Target, dTDP-4-dehydrorhamnose 3,5-epimerase: MNIIDTALPDVKILKPQVFKDGRGFFMETFRDGWFKENIADCSFVQENHSKSGKGVLRGLHYQTENTQGKLVRVVVGEVFDVAVDMREGSPTFGKWTGATLSAQNQYQLWIPEGFAHGFYVLGDAAEVVYKCTDYYNPKAEHSLIWNDPTVGIDWPLQGEPNLSPKDLAGKVLAEAVTFG

Starting minibinder: MSKKEKEERDENDEEKLERGFKVLKEKPSEKGLRILVKLFLRFYKELSSEEARKRAVKIINEAFKEVKLPKEVIEKYKKEVEKGIKKWEKKNQ

All structures and all changes in binding described here were computed, not measured.

## Variant 1: R34Y/I35Y

The R34Y/I35Y variant was predicted to show weaker binding than the starting design, which served as the first template. In helix 2 of the binder, Arg34 had formed a salt bridge with target Glu88, while Ile35 had rested against target Phe93, Leu173 and Ala174. The variant could not be placed reliably on the target, so its contacts were unknown. Tyrosine lacks the charge needed for a salt bridge, and its ring may have been too bulky for the space that held isoleucine. Neither mutation was kept.

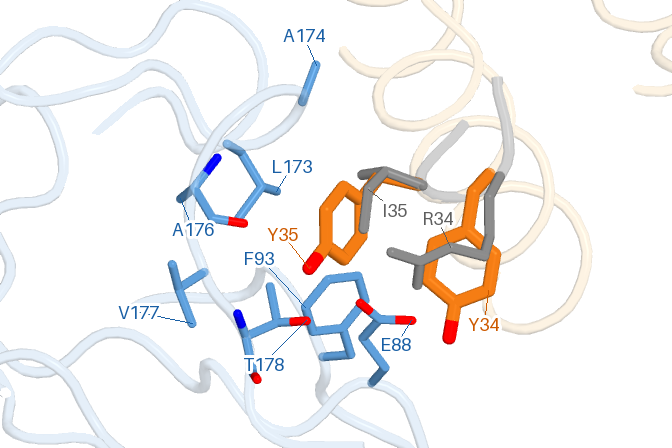
R34Y/I35Y overlaid on the template's pose, with old side chains in gray, new ones in orange and target residues, including Glu88, Phe93, Leu173 and Ala174, in blue. The close-ups each come from a single predicted structure, whose polar contacts are dashed; some don't hold up in repeat predictions, and the text doesn't count them.

## Variant 2: V23F/K91E

Engineered into the template, the V23F/K91E mutations tightened predicted binding. Val23, in binder helix 1, had only grazed target Pro149 and Val172, whereas the larger phenylalanine lay against target Val172, Ala174 and Glu175. Binder Lys38 also gained a salt bridge with target Glu88. Position 91, in binder helix 4, made no lasting contact as either lysine or glutamate. The ring's better coverage of the target loop was thus the likelier explanation, although the mutations were not tested separately. This variant became the template.

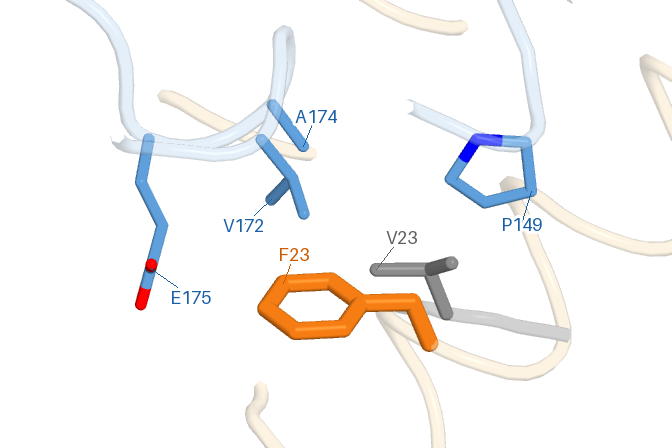
V23F with target Pro149, Val172, Ala174 and Glu175.

## Variant 3: F23Y/K38R

In the predictions, the F23Y/K38R variant seemed to bind far more strongly than the template. Binder Tyr23 kept the ring's contacts with target Val172, Ala174 and Glu175 and added a hydrogen bond to Glu175. Tyrosine suits such mixed surfaces, offering a ring to nonpolar neighbours and a hydroxyl to polar ones.

At binder position 38, arginine gave up the salt bridge with target Glu88 and leaned against target Phe93. Binder Ile35 gained contact with Glu88, while binder Lys27 lost its contact and salt bridge with Glu175. The new hydrogen bond plausibly helped outweigh these losses, but its share could not be isolated. Both mutations were carried forward.

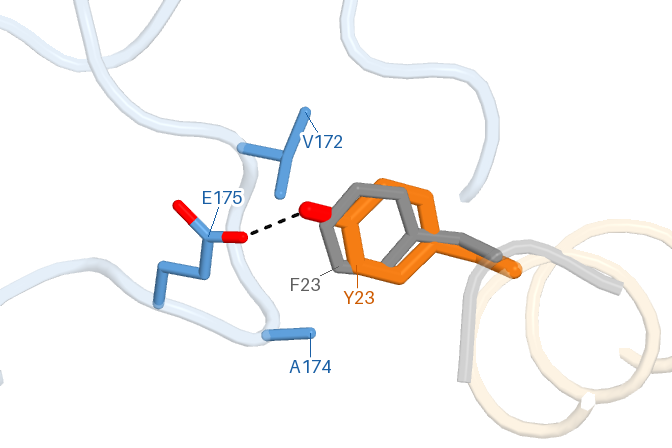
F23Y with target Val172, Ala174 and Glu175.

## Variant 4: I35V/R38Y

Given I35V/R38Y, binding was expected to be greatly diminished. Binder Ile35 had touched target Glu88, Phe93, Leu173 and Ala174, and Arg38, one helical turn along, had shared Phe93 with it. No dependable bound structure emerged for the variant. Valine is one carbon smaller than isoleucine and may have underfilled the patch, while tyrosine replaced a flexible, positive side chain with a neutral ring. The template was retained.

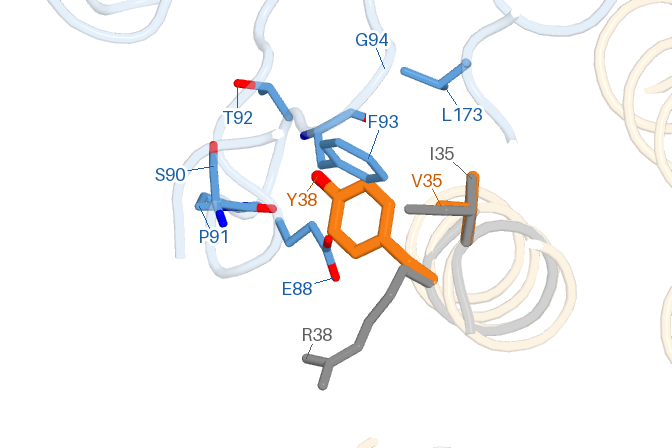
I35V/R38Y overlaid on the template's pose, with target residues including Glu88, Phe93 and Leu173.

## Variant 5: K16L/R34K

For the binder in complex with the target, K16L/R34K was modelled as a strongly affinity-reducing change. Lys16, in binder helix 1, had lain along target Thr150 and Val151 and hydrogen-bonded to the Val151 backbone, a bond that a leucine side chain cannot make. Lysine at binder position 34 kept the positive charge, but it is shorter than arginine and may have paired less well with target Glu88. The variant's placement was too uncertain to confirm either idea, and it was set aside.

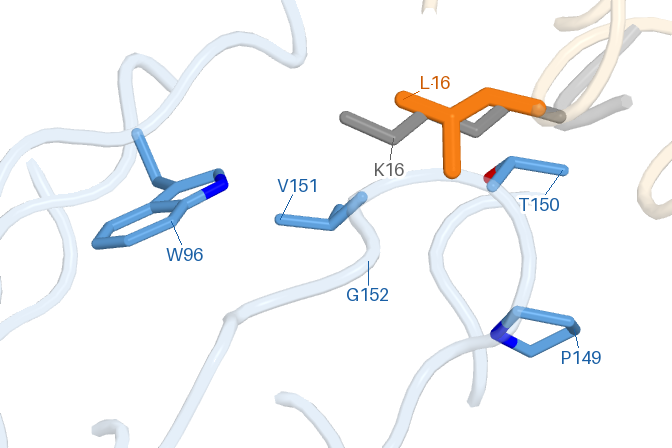
K16L with target Trp96, Pro149, Thr150, Val151 and Gly152.

## Variant 6: I35P/R38Q

The I35P/R38Q variant was predicted to show much weaker binding than the template. Both original binder residues had contacted target Phe93, and their replacements yielded no trustworthy complex. Proline lacks the backbone amide hydrogen that a helix relies on, so it probably distorted helix 2 besides removing the isoleucine's nonpolar contacts. Glutamine also took away a positive charge near target Glu88. The template did not change.

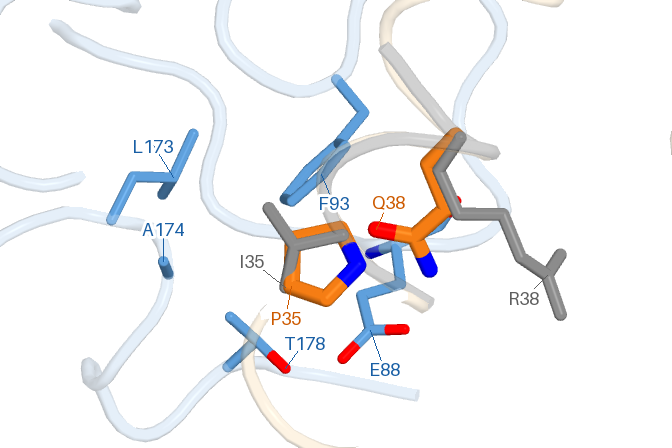
I35P/R38Q overlaid on the template's pose, with target Glu88, Phe93, Leu173, Ala174 and Thr178.

## Variant 7: R34H/R42E

Introduced into the template, the R34H/R42E mutations greatly loosened computed binding. Arg42, in binder helix 2, had stretched across target Pro91, Thr92 and Lys95 and hydrogen-bonded to the backbone of target Phe93. Glutamate might look like a good partner for Lys95, but it cannot donate a hydrogen bond to a backbone carbonyl. Histidine, being mostly uncharged, probably also gave up the salt bridge between binder Arg34 and target Glu88. With the bound arrangement unresolved, these remained inferences, and both mutations were dropped.

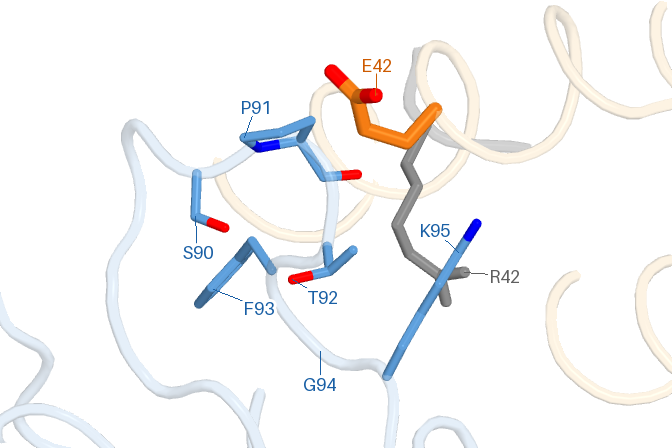
R42E with the target segment from Ser90 to Lys95.

## Variant 8: R38K/L47F

The R38K/L47F variant appeared, by computation, to bind more strongly than the template. Back at binder position 38, lysine touched both target Glu88 and Phe93, where arginine had touched only Phe93. Binder Leu39 meanwhile lost its contact with Phe93. Position 47, in a binder loop, had no persistent contact with the target before or after. The contacts explained this gain only in part, and an indirect effect of Phe47 could not be excluded. This variant became the template.

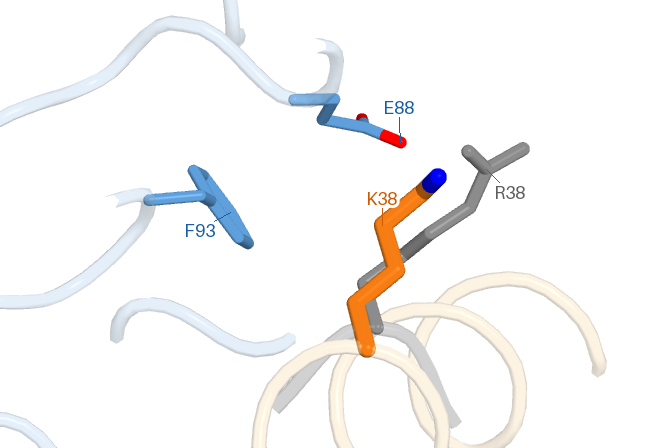
R38K with target Glu88 and Phe93.

## Variant 9: Y23R/K31E

With Y23R/K31E, sharply diminished binding was expected. Both binder positions had engaged the same target loop: Tyr23 through its ring and its hydrogen bond to Glu175, and Lys31, in helix 2, through hydrogen bonds to the backbone of Glu175 and Ala176. The variant found no convincing position on the target. Arginine could in principle pair with Glu175 but lacks the aromatic ring, while glutamate cannot donate lysine's hydrogen bonds and may have been repelled by Glu175. The template was kept.

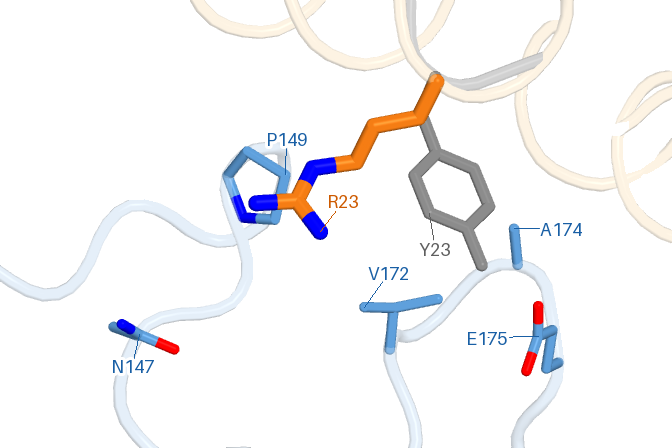
Y23R overlaid on the template's pose, with target Asn147, Pro149, Val172, Ala174 and Glu175.

## Variant 10: K16A/R42T

In the modelled complex, K16A/R42T was a change that greatly reduced affinity. Binder Ala16 still touched target Thr150 but lost both the contact and the backbone hydrogen bond with Val151. Binder Thr42 sat against target Pro91 and Thr92, without arginine's contact with Lys95 or its bond to the Phe93 backbone.

The surroundings shifted too. Target Lys95 traded its salt bridge with binder Glu46 for one with Asp13 and met binder Phe43. Binder Leu39 exchanged target Thr150 for Phe93, and binder Lys38 left target Glu88. The new contacts apparently could not make up for the lost backbone bonds, and the variant was not adopted.

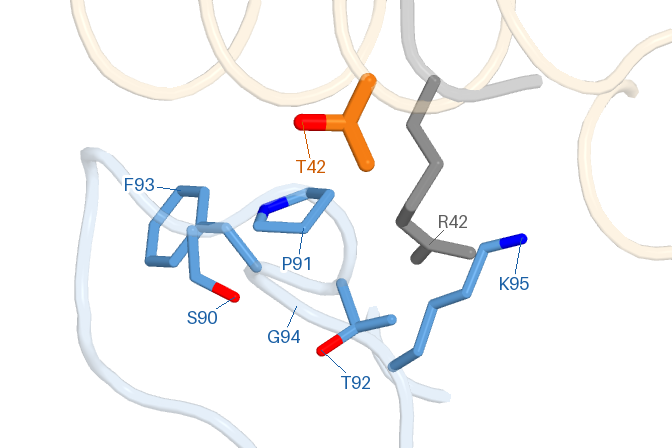
R42T with target Ser90, Pro91, Thr92, Phe93, Gly94 and Lys95.

## Variant 11: Y23L/G32F

The Y23L/G32F variant was predicted to bind far more weakly than the template. Binder Leu23 touched target Pro149 instead of Val172, Ala174 and Glu175, and the hydrogen bond to Glu175 disappeared. Phe32, in binder helix 2, reached target Ala174 and Glu175, where glycine had scarcely brushed Ala174. Elsewhere, binder Arg19 lost its hydrogen bond to the Pro149 backbone, and binder Lys38 lost target Phe93. A ring supplied from another helix thus seemed a poor substitute for Tyr23, and it may itself have crowded the interface. The template stood.

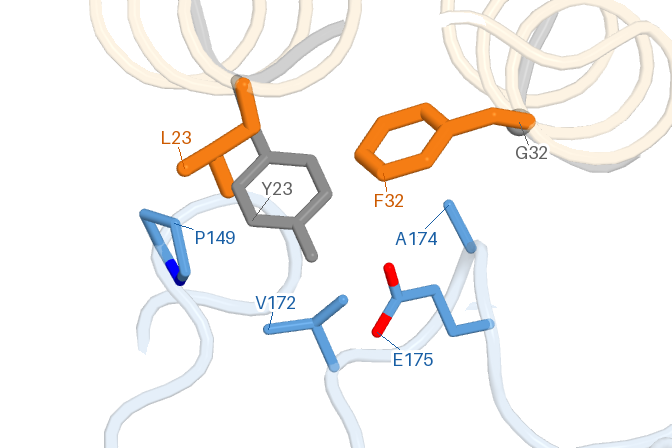
Y23L/G32F with target Pro149, Val172, Ala174 and Glu175.

## Variant 12: R34K/I35N

Built into the template, the R34K/I35N mutations severely loosened predicted binding. The complex was too uncertain for new contacts to be read. Binder Ile35 had covered a largely nonpolar patch around target Phe93, Leu173 and Ala174, which probably suited polar asparagine poorly. Lysine may also have weakened the salt bridge that binder Arg34 had made with target Glu88, although R34K, as in variant 5, came with another potentially damaging mutation. Neither change was carried forward.

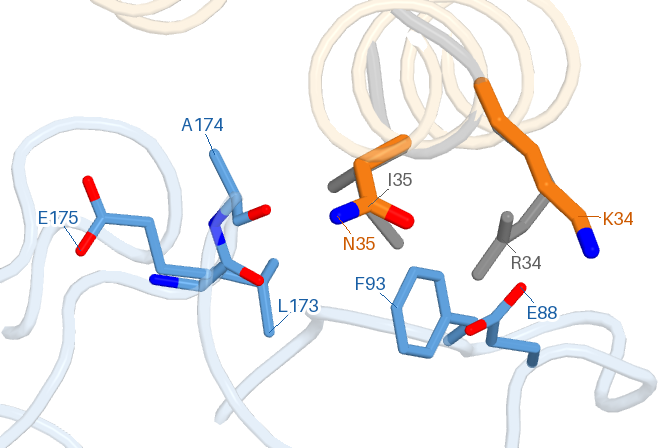
R34K/I35N overlaid on the template's pose, with target Glu88, Phe93, Leu173, Ala174 and Glu175.

## Variant 13: Y23I/K31R

As modelled, the Y23I/K31R variant seemed to bind much less strongly than the template. Like leucine before it, binder Ile23 touched only target Pro149, and binder Arg19 again lost its backbone bond there. Binder Arg31 kept the hydrogen bond to target Ala176, lost the one to Glu175 and formed a salt bridge with target Glu88, which binder Ile35 no longer touched. Binder Lys27 regained its salt bridge with Glu175. The added charge pairs apparently did not compensate for the missing ring and hydrogen bonds, and the template remained.

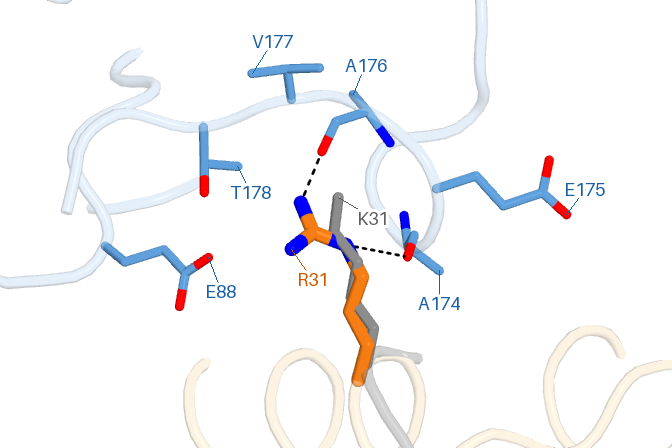
K31R with target Glu88 and the segment from Ala174 to Thr178.

## Variant 14: K16N/K38I

Given K16N/K38I, the prediction was for greatly diminished binding. Binder Lys16 had reached target Thr150 and Val151, and binder Lys38 had spanned target Glu88 and Phe93; where their replacements lay could not be established. Asparagine can donate a hydrogen bond but may have been too short to reach the Val151 backbone. Isoleucine offered nonpolar surface for Phe93 but no charge to complement Glu88. The variant was discarded.

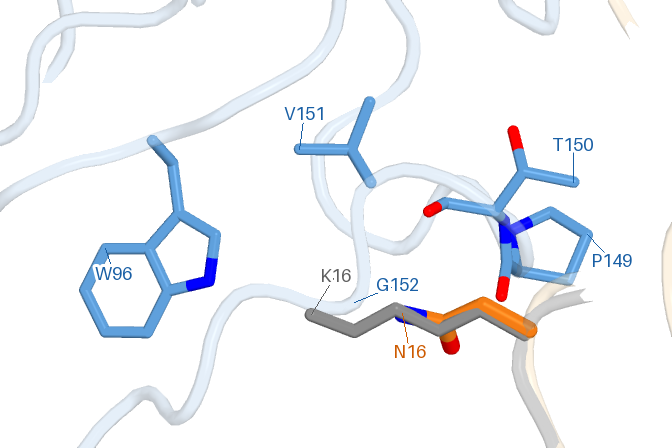
K16N overlaid on the template's pose, with target Trp96, Pro149, Thr150, Val151 and Gly152.

## Variant 15: R19I/E46L

For the bound complex, R19I/E46L was computed to be a strongly affinity-reducing change. In binder helix 1, Ile19 still touched target Pro149 but could not make arginine's hydrogen bond to its backbone, and nearby Lys16 no longer rested against target Val151. In binder helix 2, Leu46 made no stable contact, whereas glutamate had formed a salt bridge with target Lys95. Either lost polar interaction could have contributed, and the template was left as it was.

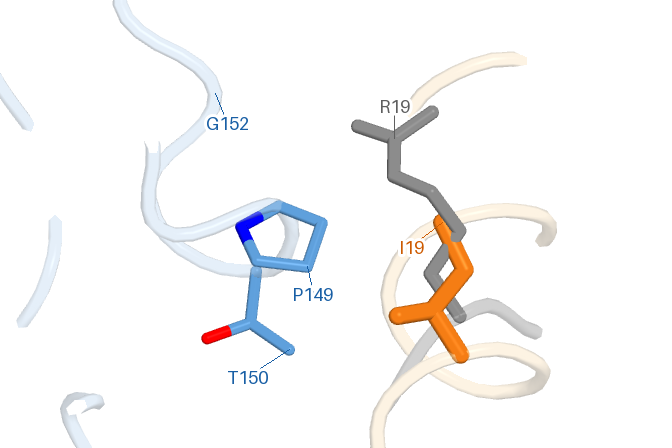
R19I with target Pro149, Thr150 and Gly152.

## What this target wants from a binder

The best design in the predictions was variant 8. It differed from the start by V23Y/L47F/K91E, had a confidently modelled interface and was predicted to bind far more strongly than the start.

Its sequence: MSKKEKEERDENDEEKLERGFKYLKEKPSEKGLRILVKLFLRFYKEFSSEEARKRAVKIINEAFKEVKLPKEVIEKYKKEVEKGIKKWEKENQ

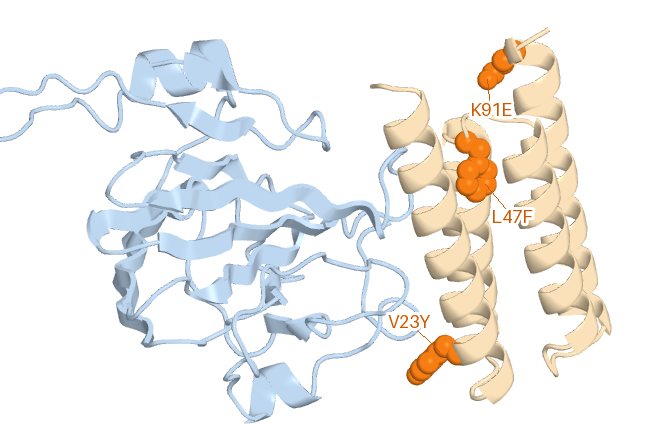
The whole final complex, with the target in pale blue, the binder in pale orange and the side chains that differ from the start as orange spheres.

The target site consisted mostly of loops, and the predictions favored a binder that covered their nonpolar patches and hydrogen-bonded to their backbone. Binder position 23 did best with an aromatic ring, especially tyrosine, against target Val172, Ala174 and Glu175. Position 35 did best with isoleucine against target Phe93, Leu173 and Ala174, with binder Leu39 alongside.

Around these, the predictions favored long hydrogen-bond donors: binder Lys16, Arg19, Lys31 and Arg42 reached the target backbone at Val151, Pro149, Glu175 with Ala176, and Phe93, respectively. Binder Arg34 and Glu46 supplied opposite charges for target Glu88 and Lys95. Position 38 suited a long, positive side chain, with lysine and arginine each appearing in an improved variant. Binder Phe47 and Glu91 had no evident role at the interface.

The predictions disfavored variants that shortened or removed the backbone-binding donors, took the ring from position 23, replaced Arg34, or put a smaller, bulkier, polar or helix-breaking residue at position 35. Because the mutations always came in pairs, each of these single-position preferences remained an inference.